Editing a nanobody against a CHC2 zinc finger domain-containing protein

The target, a CHC2 zinc finger domain-containing protein from Aquimarina agarivorans: MNIHEIKNKLSTQMVLQHYGLEIKNNHVHCPFHADKTPSMRVYTDTNMVFCFSGKCDHGNKVIDVIDFVMLKESCSKHQAILKCKELLGVKTTQSTSEIFHLLKAQLKRSKKALHYLESRGLEELVEVGSNHRNGGNQVAYLLPHLKNCVVFPLKNTENEIVSLYGRSFSSTVKGCHYYLTDRKG

The starting nanobody, numbered sequentially rather than by an antibody scheme: QVQLVESGGGSVQAGGSLRLSCVASGDTREILTFGWFRQAPGKEREGVAALETFRGNTYYADSVKGRFTVSLDNAKNTVYLQMNSLKPEDTALYYCAAREPPYNDYLEPERYAYWGQGTQVTVSA

Here is the predicted structure of the unmutated complex.
């Protein structure tokens, strides 16, 4: 997915909702300065935002969805593009097995995931990974719908990983099960 | 809620100069682009010049580049079109227009929501 497709599919409304910013009358409180009035306008036709405050370091500029993520995450343009793809739920070109291997490697970086496994008597389970959003999980963008989950492989009769299954370690809702439909890009 | 009033039109001989003014009033704080358009008898309305309010970029039709200059006086909420080296083919009814969305089609009349009544410019040979 290229930059053009991202800007066509990822709306400013989706990005603002992700960051918990409420839109009222096509305006939001600008997240980039101390904004007591909603000085940032949202343009659905062009998929952009613009802060009208003279006090904002990022005001008086047209800001697209990629720029917004760059500013909000304080990251590179490349990292912002990857984040935007994550927000769209777009899988990488990596196979389901490659994704699981990366999540398996991330398990040791999540105390919450390890604690969940211990609390369930699963501390010695080998075929398990973690999609913990803790700042150290550089592959969390691969499976946005499995956020803060321990992740298990679903295998076919030939022992091939064909899907992933997640159990949330941060949800209070019992039986939260998330499935990945295996769509190779 | 935005009103635009043009002035400064008139008759001039070829090679002369005119300056058109467009006073914007009402709720103008969120206008991001002003444009000048013209329509000669029997022709379609065409873009002449445009100016982005927030960064000052200007855009011109090829037929007027180097001869016309668009500018904005923020203190007066007034947009100017300085027209130099006028030619008979510049004869037209000139319109000021404004828009709020940051479209990138600067000289396309369908992208503008607010329009003035027009001011006549006549250039004699």
């Amino acid at each position: 997915m290229n930059i053009h497709e991202i800007k066509n599919k990822l709306s400013t409304q989706m990005v603002l909702q992700h960051y918990g910013l409420e839109i009222k009358n096509n305006h939001v409180h600008c997240p980039f300065h101390a904004d007591k009035t909603p000085s940032m306008r949202v343009y659905t036709d062009t998929n952009m935002v613009f802060c009208f405050s003279g006090k904002c370091d990022h005001g008086n500029k047209v800001i697209d969805v990629i720029d917004f993520v760059m500013l909000k995450e304080s990251c590179s343009k490349h990292q912002a593009i990857l984040k935007c793809k994550e927000l769209l739920g777009v899988k990488t070109t990596q196979s389901t097995s490659e994704i699981f291997h990366l999540l398996k490697a991330q398990l040791k970086r999540s105390k919450k995931a390890l604690h969940y496994l211990e609390s369930r008597g699963l501390e010695e389970l080998v075929e398990v990974g973690s999609n913990h959003r803790n700042g150290g999980n550089q592959v969390a963008y691969l499976l946005p719908h499995l956020k803060n989950c321990v992740v298990f492989p679903l295998k076919n009769t030939e022992n091939e990983i064909v899907s992933l299954y997640g159990r949330s370690f941060s949800s209070t809702v019992k039986g939260c099960h998330y499935y990945l439909t295996d769509r190779k890009g | 809620q935005v009103q635009l009033v043009e002035s400064g039109g008139g008759s001039v001989q070829a090679g002369g100069s005119l300056r058109l003014s467009c006073v914007a009033s009402g709720d103008t704080r969120e206008i991001l682009t002003f444009g000048w358009f013209r329509q000669a008898p029997g022709k379609e309305r065409e873009g002449v010049a445009a100016l982005e309010t927030f960064r000052g970029n200007t855009y011109y039709a090829d037929s007027v580049k180097g001869r016309f200059t668009v500018s904005l006086d923020n203190a007066k909420n007034t947009v100017y079109l300085q027209m130099n080296s006028l030619k008979p083919e510049d004869t037209a009814l000139y319109y000021c227009a404004a828009r709020e969305p940051p479209y990138n089609d600067y000289l396309e009349p369908e992208r503008y929501a607010y329009w003035g009544q027009g001011t006549q410019v006549t250039v004699s040979a």

All structures and outcomes here were computed, and none was measured by experiment.

Round 1. The first edit changed the binder's proline 101 to threonine in CDR3, where the proline only grazed the target's Tyr43. The call was that predicted binding went up. Thr101 packed against Tyr43, and the binder's Glu100 gained a backbone hydrogen bond to it, perhaps because removing proline let the loop settle closer. Elsewhere, the binder's Phe54 traded the target's Val62 for Phe52, while its Leu32 lost the target's Tyr43 and its Pro102 lost Thr46. This variant became the parent sequence.

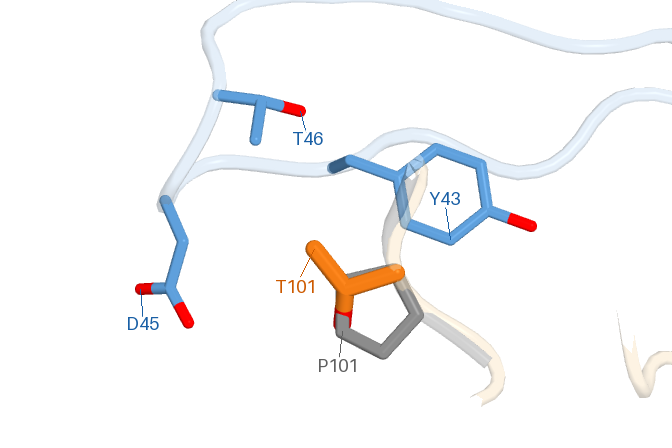
Proline 101 to threonine, with the old side chain gray, the new one orange, and target Tyr43, Asp45 and Thr46 blue. Each close-up shows one of several predicted models, with close polar atoms joined by dashes; the text follows the consensus of the predictions, so the two can differ.

Round 2. Next came phenylalanine 54 to isoleucine in CDR2, where the ring lay against the target's Phe50, Phe52 and Asn60. With this edit, modelled binding appeared diminished. Ile54 kept Phe50 and Asn60 but lost Phe52. A short, branched side chain probably covered this patch less well than a flat ring. Phe54 stayed.

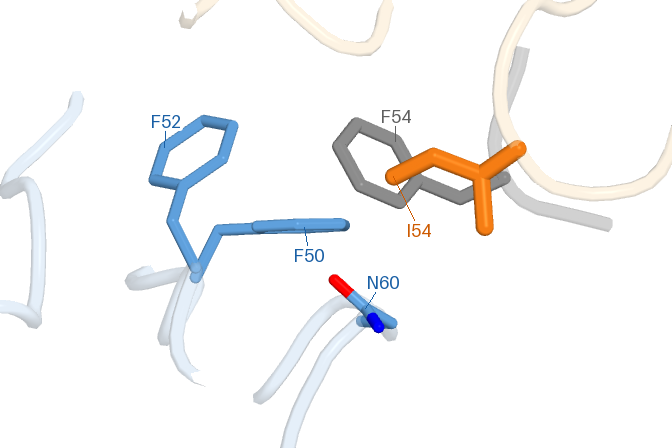
Phenylalanine 54 to isoleucine, near target Phe50, Phe52 and Asn60.

Round 3. The same ring, resting on the target's Phe50, Phe52 and Asn60, was edited from phenylalanine 54 to leucine. The predicted interaction was greatly weakened, and no reliable bound arrangement emerged. Hydrophobicity alone seemed insufficient here, though the contacts did not explain why leucine fared so much worse than isoleucine.

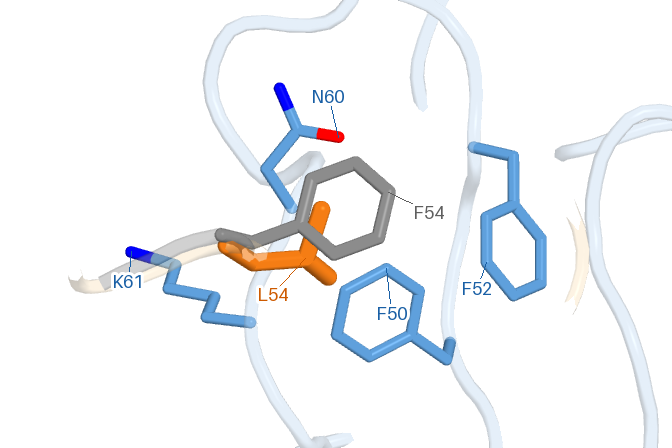
Phenylalanine 54 to leucine, laid onto the parent's pose, near target Phe50, Phe52, Asn60 and Lys61.

Round 4. In CDR3, the edit was proline 102 to methionine. The proline sat against the target's Tyr43 and Val62. All told, the variant was predicted to bind far more weakly, and it could not be placed with confidence. Proline restricts the backbone while offering a compact nonpolar surface, and flexible methionine may have sacrificed both features.

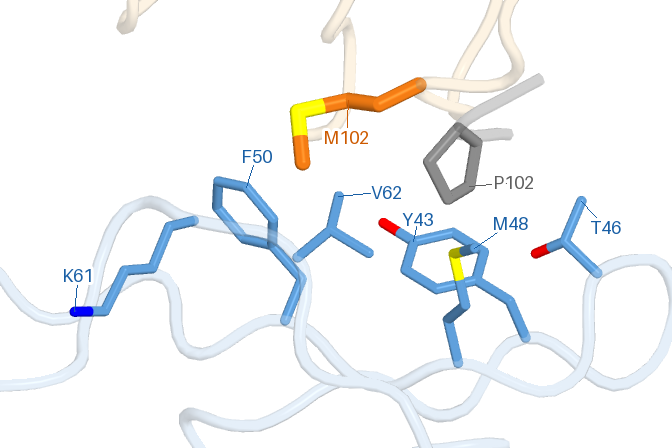
Proline 102 to methionine, laid onto the parent's pose, near target Tyr43, Met48, Phe50 and Val62.

Round 5. Another edit to the contact with the target's Tyr43 and Val62 changed proline 102 to isoleucine. Here the call was a steep drop in predicted binding, with no dependable model of the complex. Isoleucine is nonpolar and stiffer than methionine, so the result suggested a need for proline's particular shape or backbone constraint.

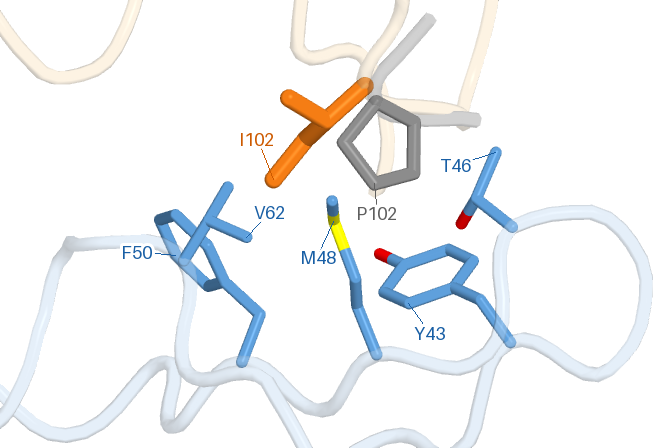
Proline 102 to isoleucine, laid onto the parent's pose, near target Tyr43, Phe50 and Val62.

Round 6. In CDR1, the edit was glutamate 30 to aspartate. The glutamate hydrogen-bonded to the target's His27, formed a salt bridge with Arg41 and packed against Phe52. In the presence of aspartate, computed binding appeared sharply diminished, and the binder's placement became uncertain. Aspartate keeps the charge but is one methylene shorter, so it probably lacked the reach to serve these partners together.

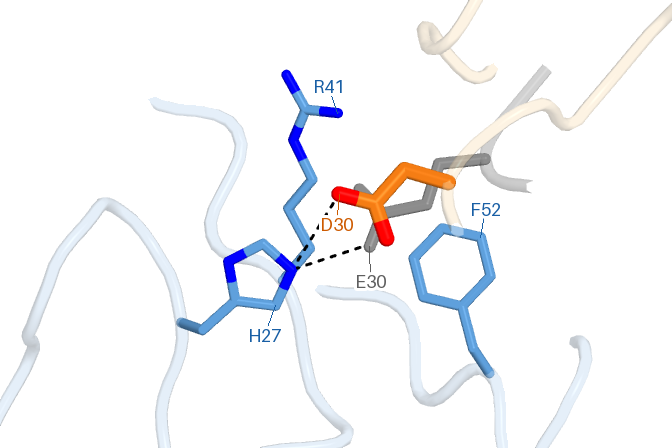
Glutamate 30 to aspartate, near target His27, Arg41 and Phe52.

Round 7. Also in CDR1, leucine 32 to tyrosine replaced a side chain that lay against the target's Phe50 and Phe52. In this variant the modelled interaction was severely weakened, leaving no trustworthy contacts to inspect. Although aromatic rings often pair well, the space beside these phenylalanines may have been too tight for tyrosine or unsuited to its hydroxyl.

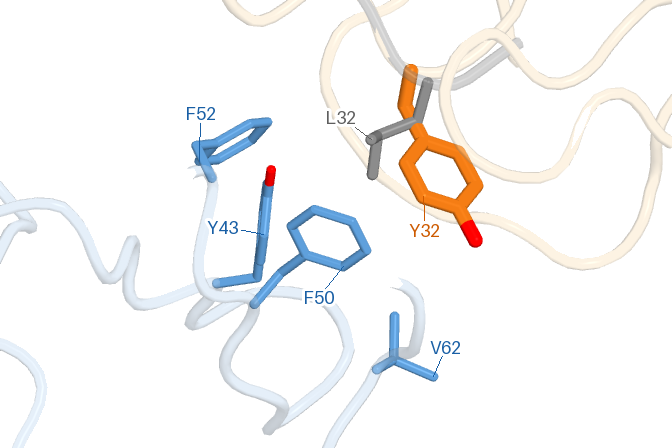
Leucine 32 to tyrosine, near target Tyr43, Phe50, Phe52 and Val62.

Round 8. The same contact with the target's Phe50 and Phe52 was edited from leucine 32 to glutamine. Overall, the variant was expected to bind much more weakly, and no convincing complex formed in the prediction. Glutamine is close to leucine in size, so the likely cost was burying a polar amide against nonpolar rings.

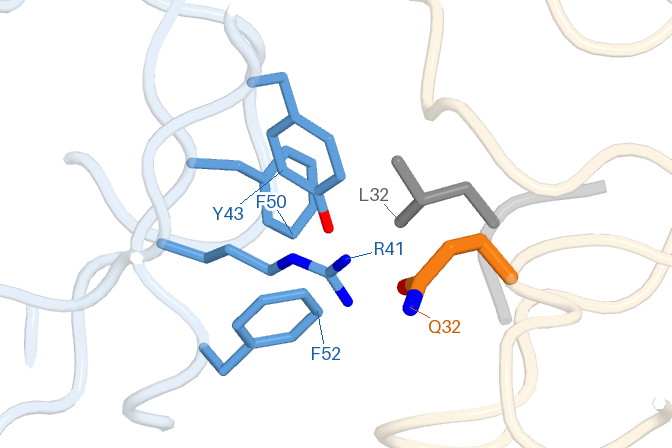
Leucine 32 to glutamine, near target Tyr43, Phe50 and Phe52.

Round 9. Back in CDR3, threonine 101 to tyrosine replaced the residue packed against the target's Tyr43. The call was that predicted binding fell heavily, and the binder's position was unresolved. A large ring may have crowded the close approach to Tyr43 that the small threonine allowed.

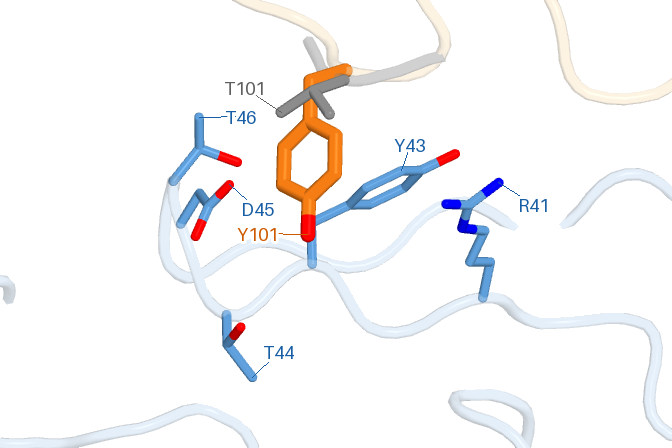
Threonine 101 to tyrosine, laid onto the parent's pose, near target Arg41, Tyr43 and Asp45.

Round 10. In CDR2, the edit was phenylalanine 54 to tyrosine, at the ring touching the target's Phe50, Phe52 and Asn60. With tyrosine present, predicted binding appeared enhanced. Tyr54 kept Phe50 and Asn60, gave up Phe52, and reached Lys61 and Val62, while the binder's Tyr103 gained packing against the target's Asp45. The hydroxyl plausibly extended the ring toward this more polar target loop, although no hydrogen bond from it was seen. Since both tyrosine and isoleucine lost Phe52, that contact alone could not explain round 2. This variant became the parent sequence.

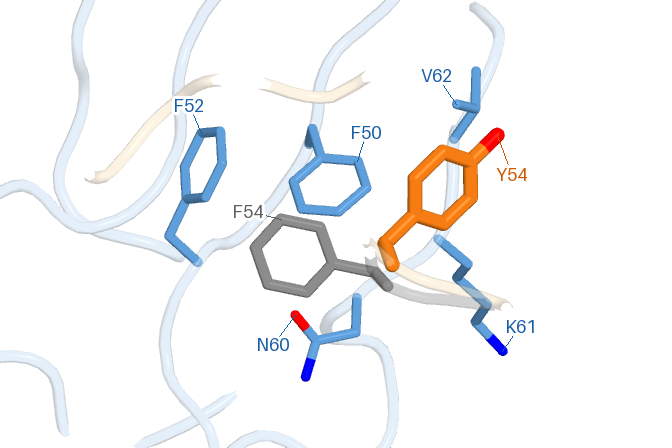
Phenylalanine 54 to tyrosine, near target Phe50, Phe52, Asn60, Lys61 and Val62.

Round 11. In the new parent sequence, leucine 32 to isoleucine altered the CDR1 residue still resting on the target's Phe50 and Phe52. The computed interaction was weakened. Ile32 touched the same rings, so the contacts did not explain the decline. Branching next to the backbone may have made the fit less comfortable. Leu32 stayed.

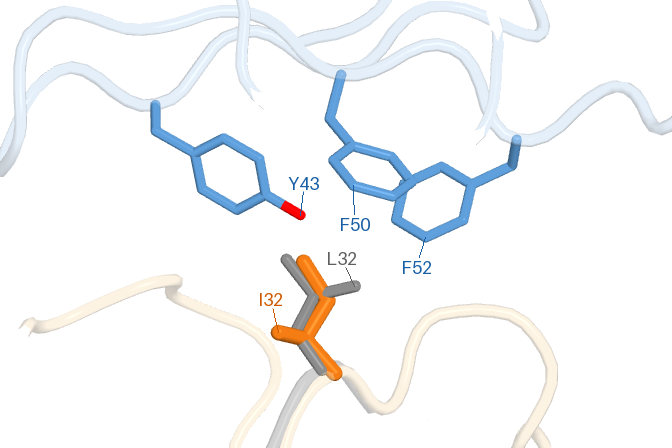
Leucine 32 to isoleucine, near target Tyr43, Phe50 and Phe52.

Round 12. The edit leucine 32 to methionine again changed the side chain facing the target's Phe50 and Phe52. All told, the variant was predicted to bind about as well as the parent sequence. Met32 kept both contacts, although the binder's Glu100 lost its backbone hydrogen bond to the target's Tyr43. A pliable nonpolar chain could apparently fill leucine's place, but without a gain the edit was not carried forward.

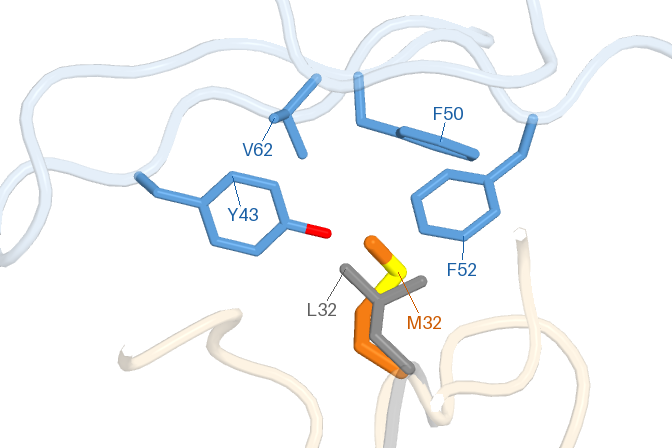
Leucine 32 to methionine, near target Tyr43, Phe50, Phe52 and Val62.

Round 13. In CDR3, the edit was glutamate 100 to glycine. The glutamate packed against the target's Arg41 and formed a salt bridge with it, while its backbone hydrogen-bonded to Tyr43. The call was a large fall in predicted binding, without a credible bound structure. Glycine removed the charged side chain and probably loosened the loop too, and this edit could not separate those effects.

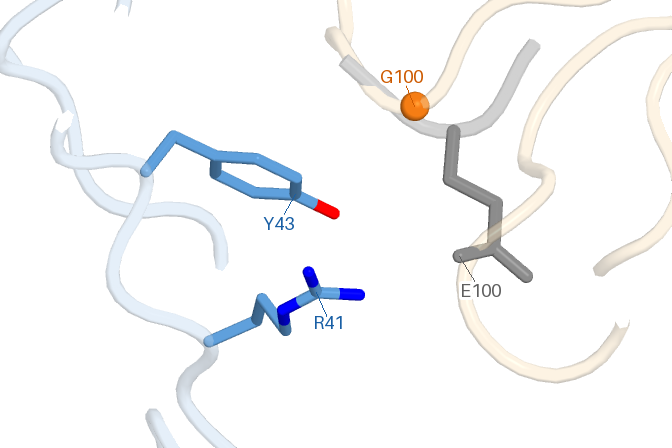
Glutamate 100 to glycine, near target Arg41 and Tyr43.

Round 14. Next, proline 102 to glutamate replaced the CDR3 residue lying against the target's Tyr43 and Val62. Modelled binding appeared greatly diminished, and the docking was unreliable. A charge probably suited this largely nonpolar spot poorly, but methionine and isoleucine had fared similarly, which pointed to the loss of proline itself.

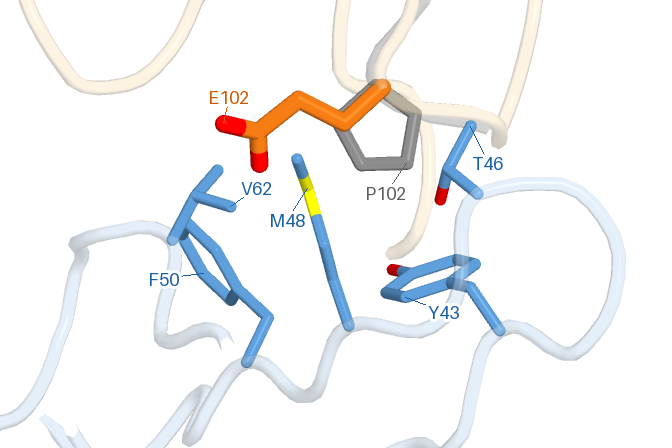
Proline 102 to glutamate, laid onto the parent's pose, near target Tyr43, Phe50 and Val62.

Round 15. The edit alanine 113 to aspartate changed a CDR3 residue that had no consistent contact with the target. In this variant the predicted interaction was essentially preserved. Asp113 made no lasting contact either, so the added charge probably lay outside the interface. The parent sequence was kept.

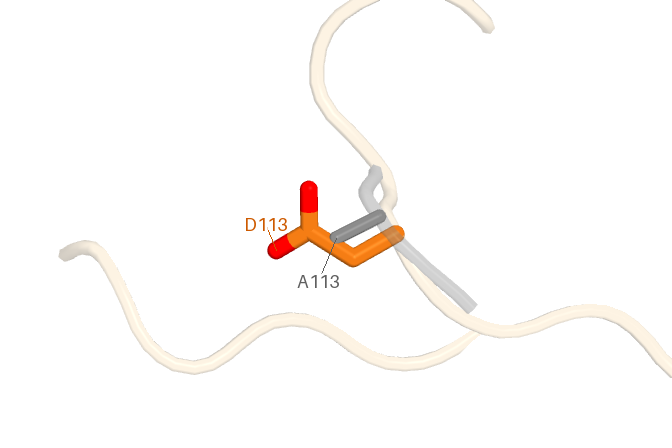
Alanine 113 to aspartate, with no target residue close enough to be drawn.

The best design was the one from round 10, carrying proline 101 to threonine and phenylalanine 54 to tyrosine. It was predicted to bind far better than the starting nanobody, with moderate confidence in the modelled interface.

Its sequence: QVQLVESGGGSVQAGGSLRLSCVASGDTREILTFGWFRQAPGKEREGVAALETYRGNTYYADSVKGRFTVSLDNAKNTVYLQMNSLKPEDTALYYCAARETPYNDYLEPERYAYWGQGTQVTVSA

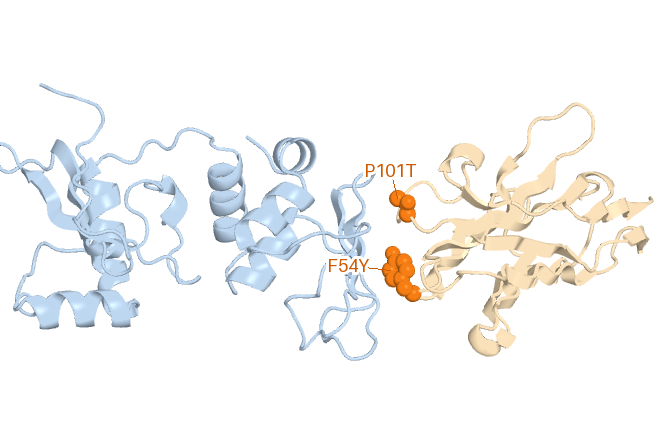
The whole final complex, with the target pale blue, the binder pale orange and the side chains that differ from the start as orange spheres.

The predictions favored a binder that covered the target's aromatic strand residues Tyr43, Phe50 and Phe52 and placed acids beside Arg41. At binder positions 30 and 100 they favored glutamate, with Glu30 also reaching the target's His27. Position 32 called for a medium-sized nonpolar side chain, leucine or methionine, against Phe50 and Phe52. Position 54 called for an aromatic ring, preferably tyrosine, spanning Phe50 and the target loop from Asn60 to Val62. In CDR3, a small threonine at 101 and proline at 102 best suited the surface around Tyr43. The binder's Tyr103 hydrogen-bonded to the target's Asp45 and packed against it and Thr46, but was never varied.

The predictions argued against shortening the acid at 30, removing it at 100, placing a bulky, polar or beta-branched residue at 32, using an aliphatic residue at 54, putting a large ring at 101, or replacing Pro102.